# Fitting a helical minibinder to Protease I

How does a small protein cover a surface where oily side chains lie among charged and polar ones? Burying hydrocarbon is generally favorable, but a polar group stripped of water needs a new partner. This largely helical site on Protease I from Bacteroidota poses both problems to a 63-residue, three-helix binder.

The target, possibly one domain of the protein: MQGKKIAVIAADGFEEIELTGPVWYFRQLGAQVEVVAPKFNPAPARYGLSYPEMSKTHIMAIQYLQPVGWLKFDRTADQVKVSDYDAVFIPGGAWNPDNLRHDKDVIKFIQEFNKSGKLIAAICHAPVVLASADILKGRNLTGFWNIQVDLKNAGGKVTDEPVVVDGNLITSRHPIDVADFSRAVESWLVKAK

The starting binder: MTKEEKFRKIVDKVFELLVKIFAKGDFAKLHKALKMLRPSGSSKKPKELIESLLDSLEEILKE

The predicted pose of the binder on its target:
């Protein structure tokens, strides 16, 4: 993977192993990996309440529902272009995909990245971000077991497999699949050149 | 077996150990293991550092 550039797109509430494992794997193989977060702004008031101010430099890692630490991000989604990367991957987590899929810069970047034919990979709950980007119609994919119905409703052809590869889309289900996920991403990127 | 093939087997073993540690459900142990994957920033990642990583992950799994 020498000379490859990969973005991992993540917000607060990412599943720690699903980011840290693949990032380590790609870096061992010579890839450059950047952590790209949505631009941090307090959300507008909803239901009479405002969200607390979140970190402007770090995103929160979780394990299941437990906060376990903080990860510094490198850039924000409004600061990146498709030309900056060879691939993008999205970790899951119970909270992270909800924080990503409403962010306009993240959704625009994913849509433009998909149009370019470059690799998009997503694991666990992360495929709901792709559903919000409206890029799943007619695509073969998988995801975490409890969102597979939503992926199907978004027009996807869903199977419950460790890894599904469909053109420029790679998807996986769960932390137990993280090694298979990472190998599929590597294999795709090596073949593309 | 080539050097590249040996390296890939070590990387595969790292993922195997991480999944086993994950399956134990001890969040503190998994976080400890995953912190060891973060770049130190001071050294290249020679084969010996990865083998030391394996030993450390096996010790965490035994705890």
């Amino acid at each position: 993977m020498q000379g490859k550039k990969i973005a991992v797109i993540a917000a607060d509430g990412f599943e720690e192993i699903e980011l840290t494992g693949p990032v380590w794997y790609f870096r061992q193989l010579g890839a450059q990996v950047e952590v790209v977060a949505p631009k941090f702004n307090p959300a507008p008031a909803r239901y009479g309440l405002s969200y607390p101010e979140m970190s402007k430099t770090h995103i929160m890692a979780i394990q299941y529902l437990q906060p376990v630490g903080w990860l510094k991000f490198d850039r924000t989604a409004d600061q990146v272009k498709v030309s900056d990367y060879d691939a993008v991957f999205i970790p899951g987590g119970a909270w992270n995909p909800d924080n990503l899929r409403h962010d306009k810069d993240v959704i625009k970047f994913i849509q433009e990245f998909n149009k370019s034919g470059k690799l998009i990979a997503a694991i666990c709950h992360a495929p709901v971000v792709l559903a919000s980007a409206d890029i799943l119609k007619g695509r073969n994919l998988t995801g975490f077991w409890n969102i597979q119905v939503d992926l199907k409703n978004a027009g996807g052809k869903v199977t419950d497999e460790p890894v599904v590869v469909d053109g420029n889309l790679i998807t996986s289900r769960h932390p137990i699949d993280v090694a298979d996920f990472s190998r599929a991403v590597e294999s795709w990127l090596v073949k593309a050149k | 077996m080539t050097k590249e093939e040996k390296f890939r087997k070590i990387v595969d073993k790292v993922f195997e150990l991480l999944v086993k540690i994950f399956a134990k459900g001890d969040f503190a142990k998994l976080h400890k293991a995953l912190k060891m994957l973060r770049p130190s920033g001071s050294s290249k990642k020679p084969k010996e550092l990865i083998e030391s990583l394996l030993d450390s992950l096996e010790e965490i799994l035994k705890e």

Every structure and binding effect here is computed rather than measured. Each step makes replacements in the reference, the best design so far, and is judged against it.

## The middle of helix 1

What does F15->H + V19->I do to binding strength? Binder F15 lies against target G21, Y25, V178, A179 and S182, while V19 meets target I176. Predicted binding strength decreases. H15 retains only Y25 and A179, and I19 still meets I176. A smaller, more polar ring probably covers this patch less well, though either replacement could be responsible.

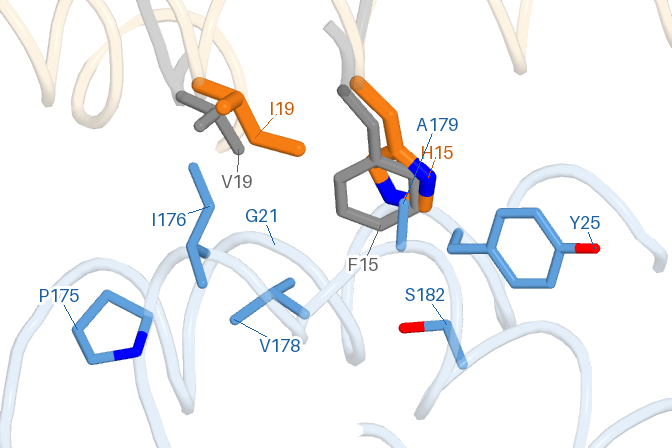
F15->H + V19->I, with old side chains gray, new ones orange and target residues, including Y25, I176 and A179, blue. Throughout, dashed lines are the polar contacts of just the one model drawn; the text counts only contacts that most of the models share.

How does F15->Q + L34->Y affect affinity? The same phenylalanine changes, along with a helix 2 leucine that rests on target E16, I17 and T20. Predicted affinity falls sharply. No reliable pose emerges, so there are no new contacts from which to apportion blame.

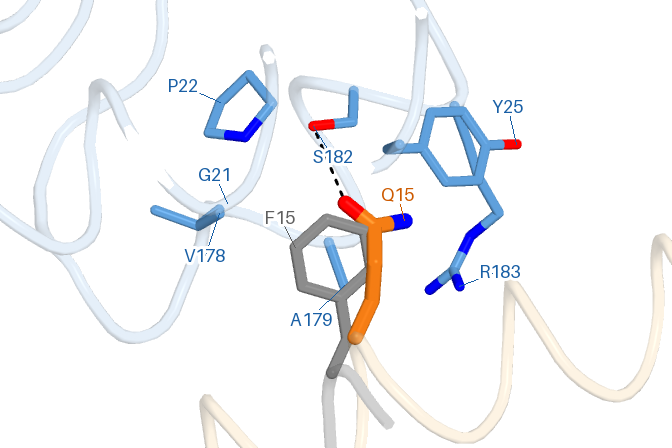
F15->Q beside target G21, Y25, V178 and A179.

Is F15->Y + L18->V worth making? It adds a hydroxyl to the ring facing target Y25 and shortens binder L18, which only grazes target I17. Probably not: binding is predicted to fall steeply. Again the binder cannot be placed with confidence. Burying the hydroxyl may be costly, but so may trimming the leucine.

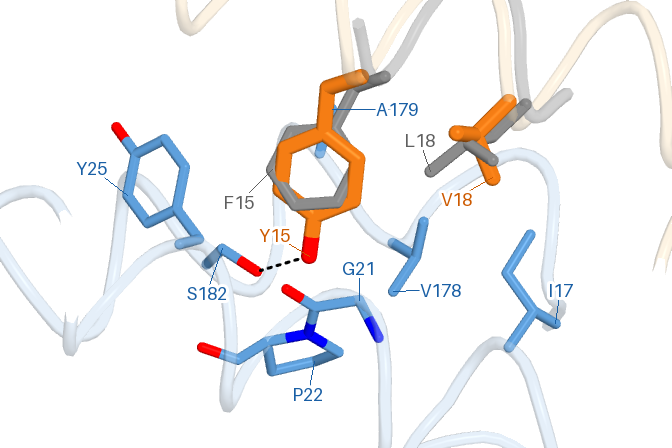
F15->Y + L18->V near target I17, G21, Y25 and A179.

What should we expect from F15->L + G41->S? F15 still occupies the patch around target G21, while binder G41 sits in a loop without lasting target contact. The pair is expected to enhance binding, and both replacements enter the reference.

L15 touches target G21, Y25 and A179, and S41 finds no steady partner. Binder V11 gains target Q28, binder D12 trades its salt bridge with target R183 for a hydrogen bond to Y25, and the binder's E16 takes up R183. Leucine may let the helix settle while keeping the patch nonpolar, although serine's share is unknown.

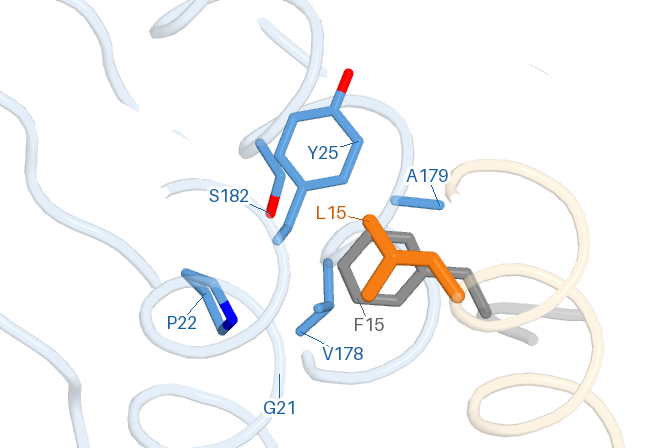
F15->L among target G21, Y25, V178 and A179.

## The end of helix 1 and the face of helix 2

If we introduce F22->Q, does binding go down? Binder F22 reaches target I17, Y64, H174, P175 and I176. No, predicted binding holds about steady, and the reference keeps F22. Glutamine touches just I17 and P175, suggesting that the ring's wider reach adds little.

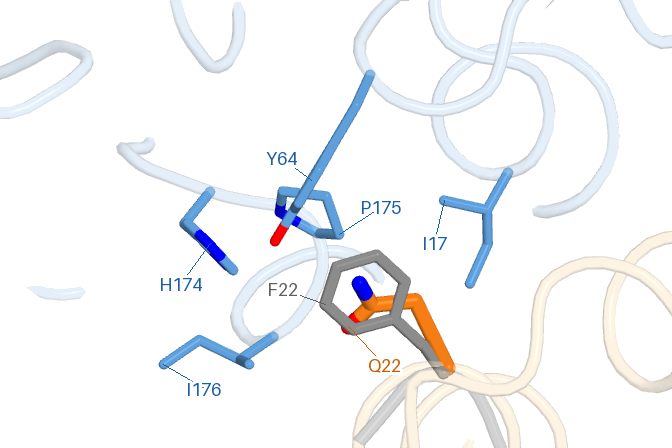
F22->Q beside target I17, Y64, H174, P175 and I176.

What is the impact of L15->Y + L34->N? Binder L15 covers target G21, Y25 and A179, and L34 covers target E16, I17 and T20. Computed binding strength decreases greatly.

Yet Y15 adds contact with target P22 and hydrogen bonds to S182 and the V178 backbone. N34 hydrogen bonds to target T20, and binder L18 settles on I17. Why the loss? The new bonds may not repay the cost of pulling polar groups out of water, at either position or both.

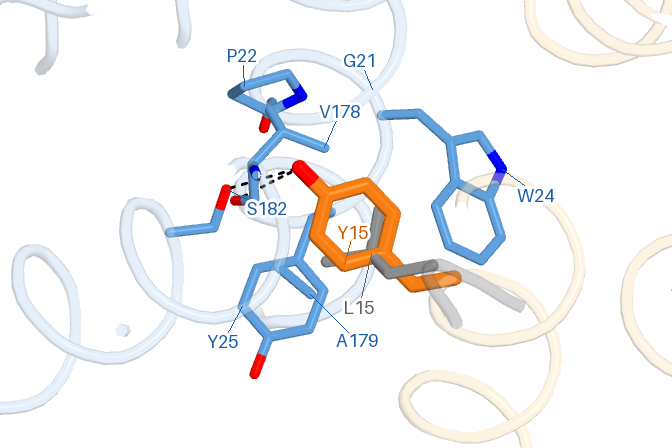
L15->Y among target G21, P22, Y25, V178 and S182.

What happens to affinity with L37->E? Binder L37, late in helix 2, leans on target T20 and W24. Modelled affinity drops heavily, and no dependable pose remains. A likely reason is that a carboxylate is poorly hydrated against the tryptophan ring.

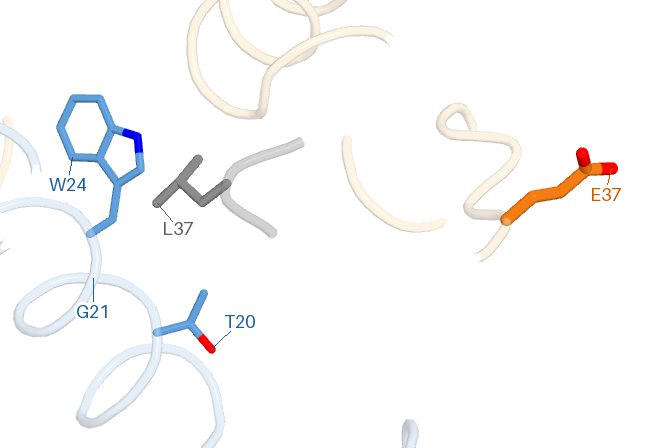
L37->E, laid onto the earlier design's pose, beside target T20, G21 and W24.

Is L34->Y worthwhile alone? Binder L34 still sits against target E16, I17 and T20. Probably not, since a large loss of binding is predicted. Tyrosine hydrogen bonds to the I17 backbone but leaves T20. Although binder L18 gains I17, the hydrogen bonds from binder F27 to target Q63 and binder H31 to target E16 disappear. Leucine's size and nonpolar character both seem to matter, which would also fit the asparagine result.

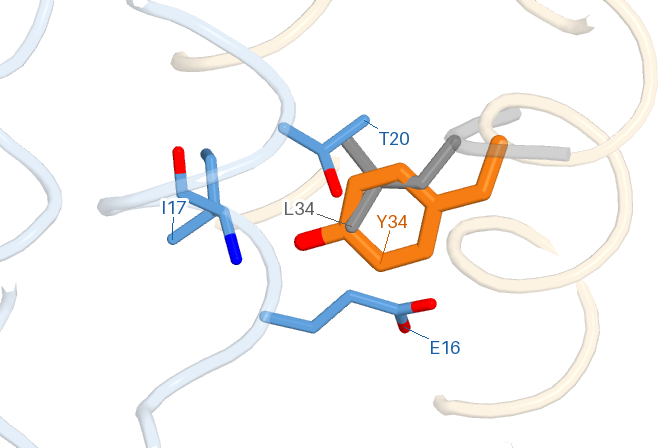
L34->Y against target E16, I17 and T20.

## Around the target's W24

In brief, what should L53->K do? Binder L53 reaches from helix 3 to target W24. The replacement is expected to diminish binding. Lysine holds no steady contact with the target, and binder L37 loses target T20. The charged side chain presumably prefers water, leaving the tryptophan less covered.

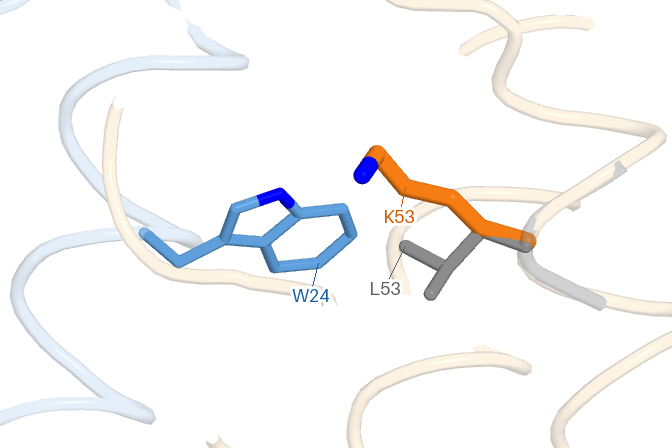
L53->K beside target W24.

Does binding go down with V19->R + L53->Q? These binder residues touch target I176 and W24, respectively. Yes, it is predicted to drop. R19 only brushes I176, while Q53 hydrogen bonds to W24. Binder R38 gains a salt bridge to target E16 and a hydrogen bond to the target's W70 backbone, but binder D12 loses Y25 and L37 loses T20. Polar links appear to compensate poorly for lost nonpolar contact, though neither replacement is isolated.

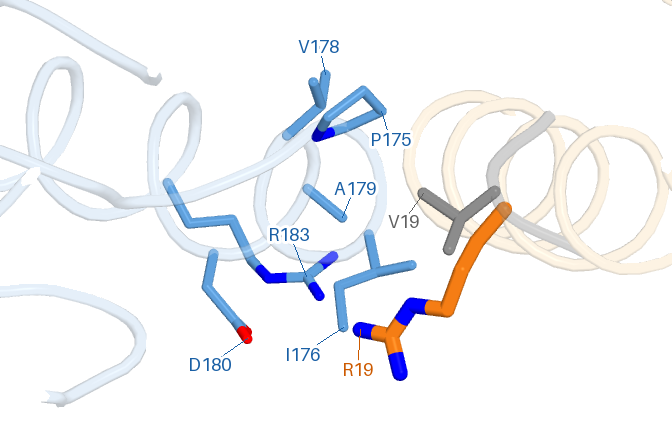
V19->R near target I176, A179, D180 and R183.

How does L37->A change binding strength? It shrinks the binder leucine lying on target T20 and W24 to a methyl group. Predicted strength is essentially unaffected, and L37 stays. Alanine still touches W24. The earlier glutamate therefore probably suffers from its charge more than from the absence of leucine.

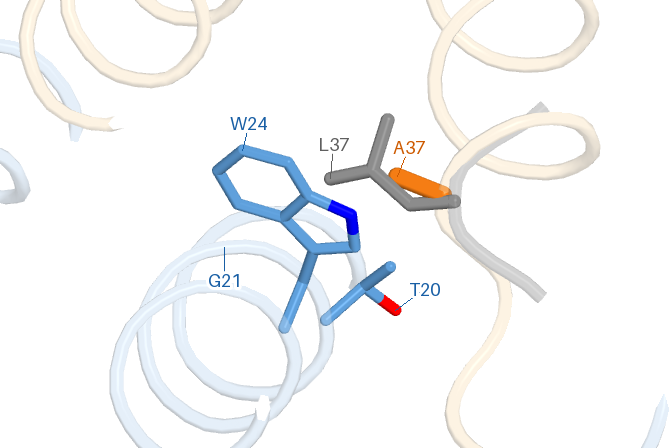
L37->A beside target T20, G21 and W24.

## The edges of the interface

What is the effect of F27->E on affinity? Binder F27, early in helix 2, lies against target Q63 and Y64, and its backbone hydrogen bonds to Q63. Predicted affinity increases, and E27 joins the reference.

The backbone bond survives, but the ring's packing is gone. Binder L18 gains target I17, binder H31 loses its hydrogen bonds to target E16 and the V68 backbone, and binder L37 leaves T20. These contacts do not readily explain the gain.

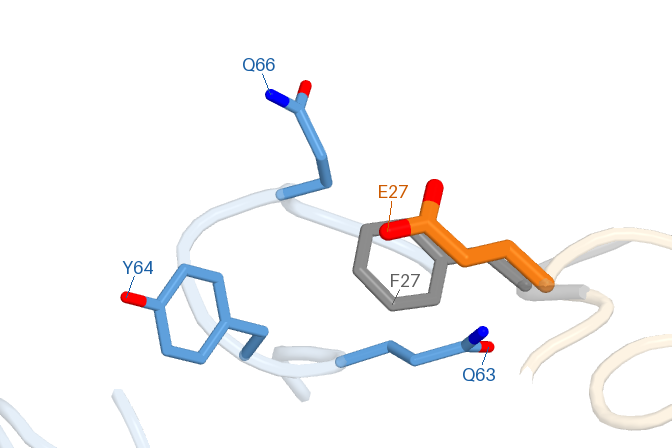
F27->E near target Q63, Y64 and Q66.

Is I50->L worth the trouble? Binder I50, in helix 3, touches target W24. Not for binding: no real change is expected, so I50 remains. Leucine also touches W24, while binder H31 regains its hydrogen bonds and L18 loses target I17. The two isomers seem to serve the tryptophan equally well.

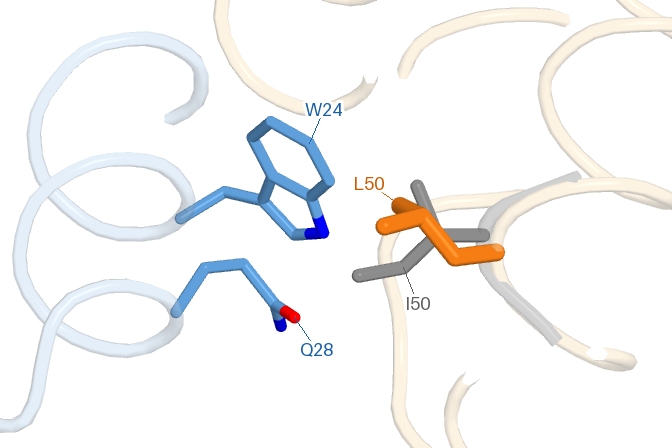
I50->L beside target W24 and Q28.

What is the short answer for E16->D? This is the binder's own E16, in helix 1, which forms a salt bridge with target R183. It is expected to have no appreciable effect, and glutamate stays. Aspartate makes the same bridge, so the pairing apparently tolerates a shorter side chain.

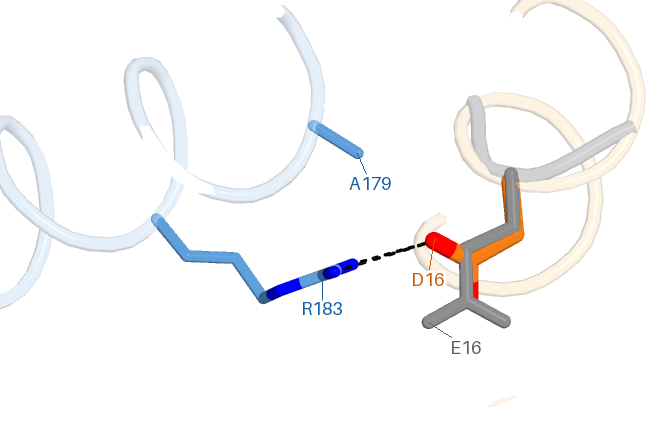
Binder E16->D near target A179 and R183.

## The start of helix 1 and the middle of helix 2

Does F7->Y + H31->S bring binding down? In the reference, binder F7 merely skims target Q28, and H31 rests on target V68. No, predicted binding goes up, and both replacements are carried forward.

Y7 lies against Q28 and hydrogen bonds to it. S31 hydrogen bonds to target Q63, which loses its bond to the backbone of binder E27. Hydroxyls plausibly suit these glutamine amides, but the credit cannot be divided between the replacements.

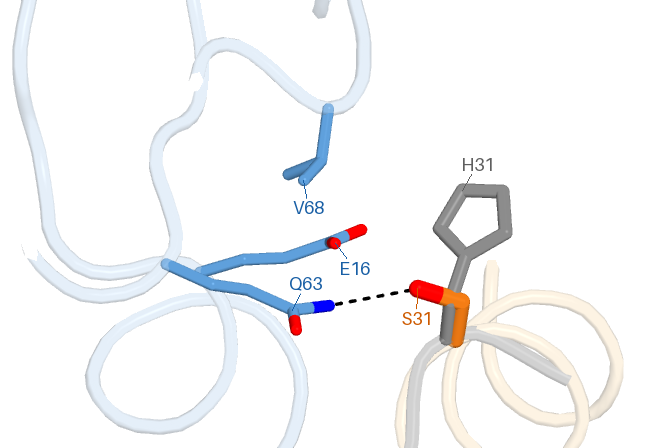
H31->S among target E16, Q63 and V68.

What impact does D12->S have? Binder D12 hydrogen bonds to target Y25. Computed binding strength is about the same, and D12 is retained. Serine bonds to target R183 instead, so one polar link may simply stand in for another.

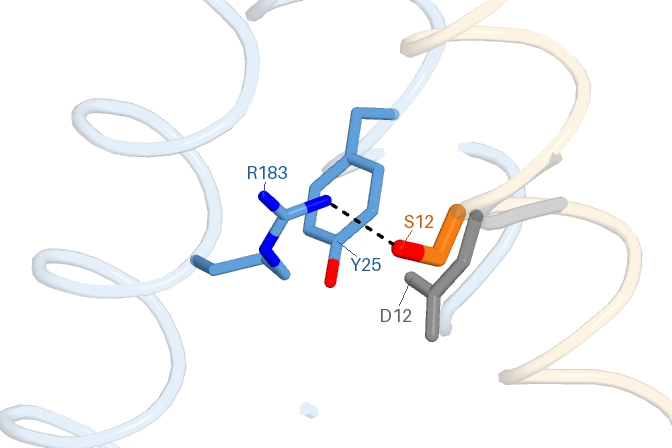
D12->S beside target Y25 and R183.

How does affinity respond to R8->E + L30->T? Binder R8 touches target L29 and forms a salt bridge with E186, while binder L30 meets target Q63. No discernible effect is predicted, and the reference stands. E8 keeps L29 and T30 keeps Q63, but the bridge is lost. Binder D12 switches from target Y25 to a salt bridge with R183, and F22 loses target H174. The E186 bridge may be worth little, or the other changes may offset its loss.

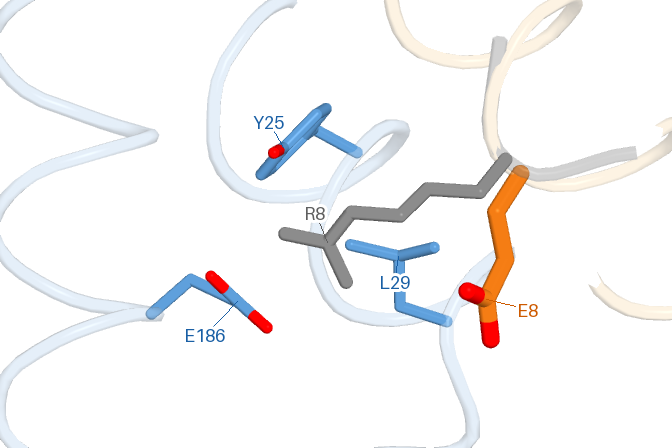
R8->E near target Y25, L29 and E186.

Would R8->Y + V11->F pay off? Binder R8 has those same partners, L29 and E186, and V11 nestles among target W24, Y25, Q28 and L29. Probably not: binding is predicted to fall a long way.

F11 keeps valine's neighbors, and Y8 keeps L29 but exchanges the salt bridge for a hydrogen bond to Y25. Binder D12 again shifts to R183, and Y7 loses Q28 entirely. Since the preceding step tolerates losing R8, crowding at position 11 is a reasonable suspect, though Y8 could contribute.

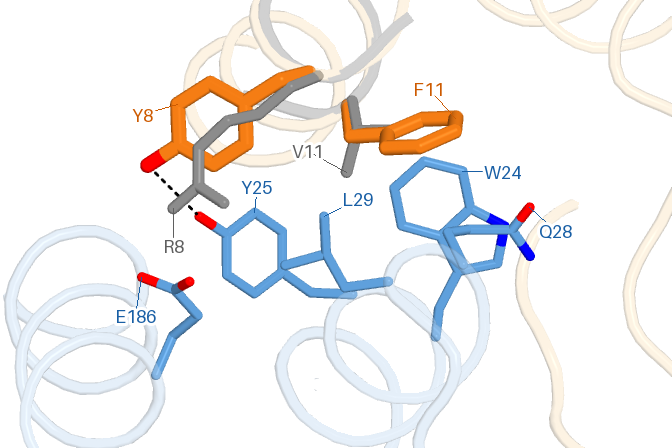
R8->Y + V11->F among target W24, Y25, Q28, L29 and E186.

## The whole interface

The best design carries F7->Y + F15->L + F27->E + H31->S + G41->S and is predicted to bind far better than the start, with a confidently modelled interface.

Its sequence: MTKEEKYRKIVDKVLELLVKIFAKGDEAKLSKALKMLRPSSSSKKPKELIESLLDSLEEILKE

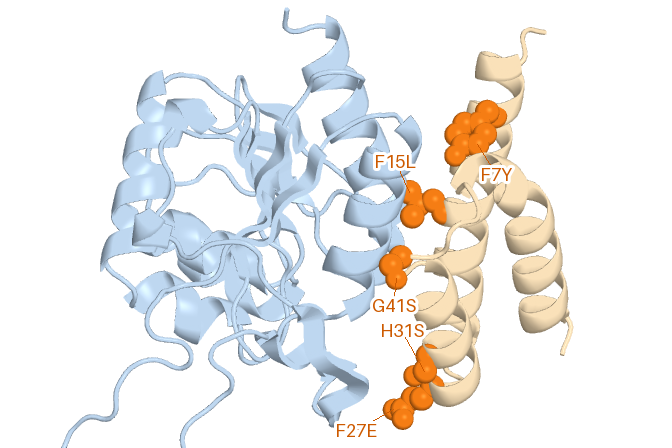
The final complex, with the target pale blue, the binder pale orange and side chains that differ from the start as orange spheres.

So what does this target want? The predictions favor a nonpolar center of moderately sized side chains. Binder V11 and L15 lie against target Y25, L34 covers target E16, I17 and T20, and V14, L37, I50 and L53 gather around target W24. Binder L18, V19 and F22 extend the contact over target I17 and I176. There is some latitude, since glutamine at 22, alanine at 37 and leucine at 50 are each tolerated.

Around that center, the predictions favor polar side chains: Y7 and S31, as a pair, facing target Q28 and Q63, and glutamate at 27. Either acidic residue at binder position 16 can pair with target R183, and position 12 accepts aspartate or serine.

They argue most directly against tyrosine at 34, glutamate at 37 and lysine at 53. Less certainly, because the evidence comes from paired replacements, they disfavor polar groups at 15 and aromatic rings together at 8 and 11. In these models, a new hydrogen bond in the center is a poor trade for a well-fitting nonpolar side chain.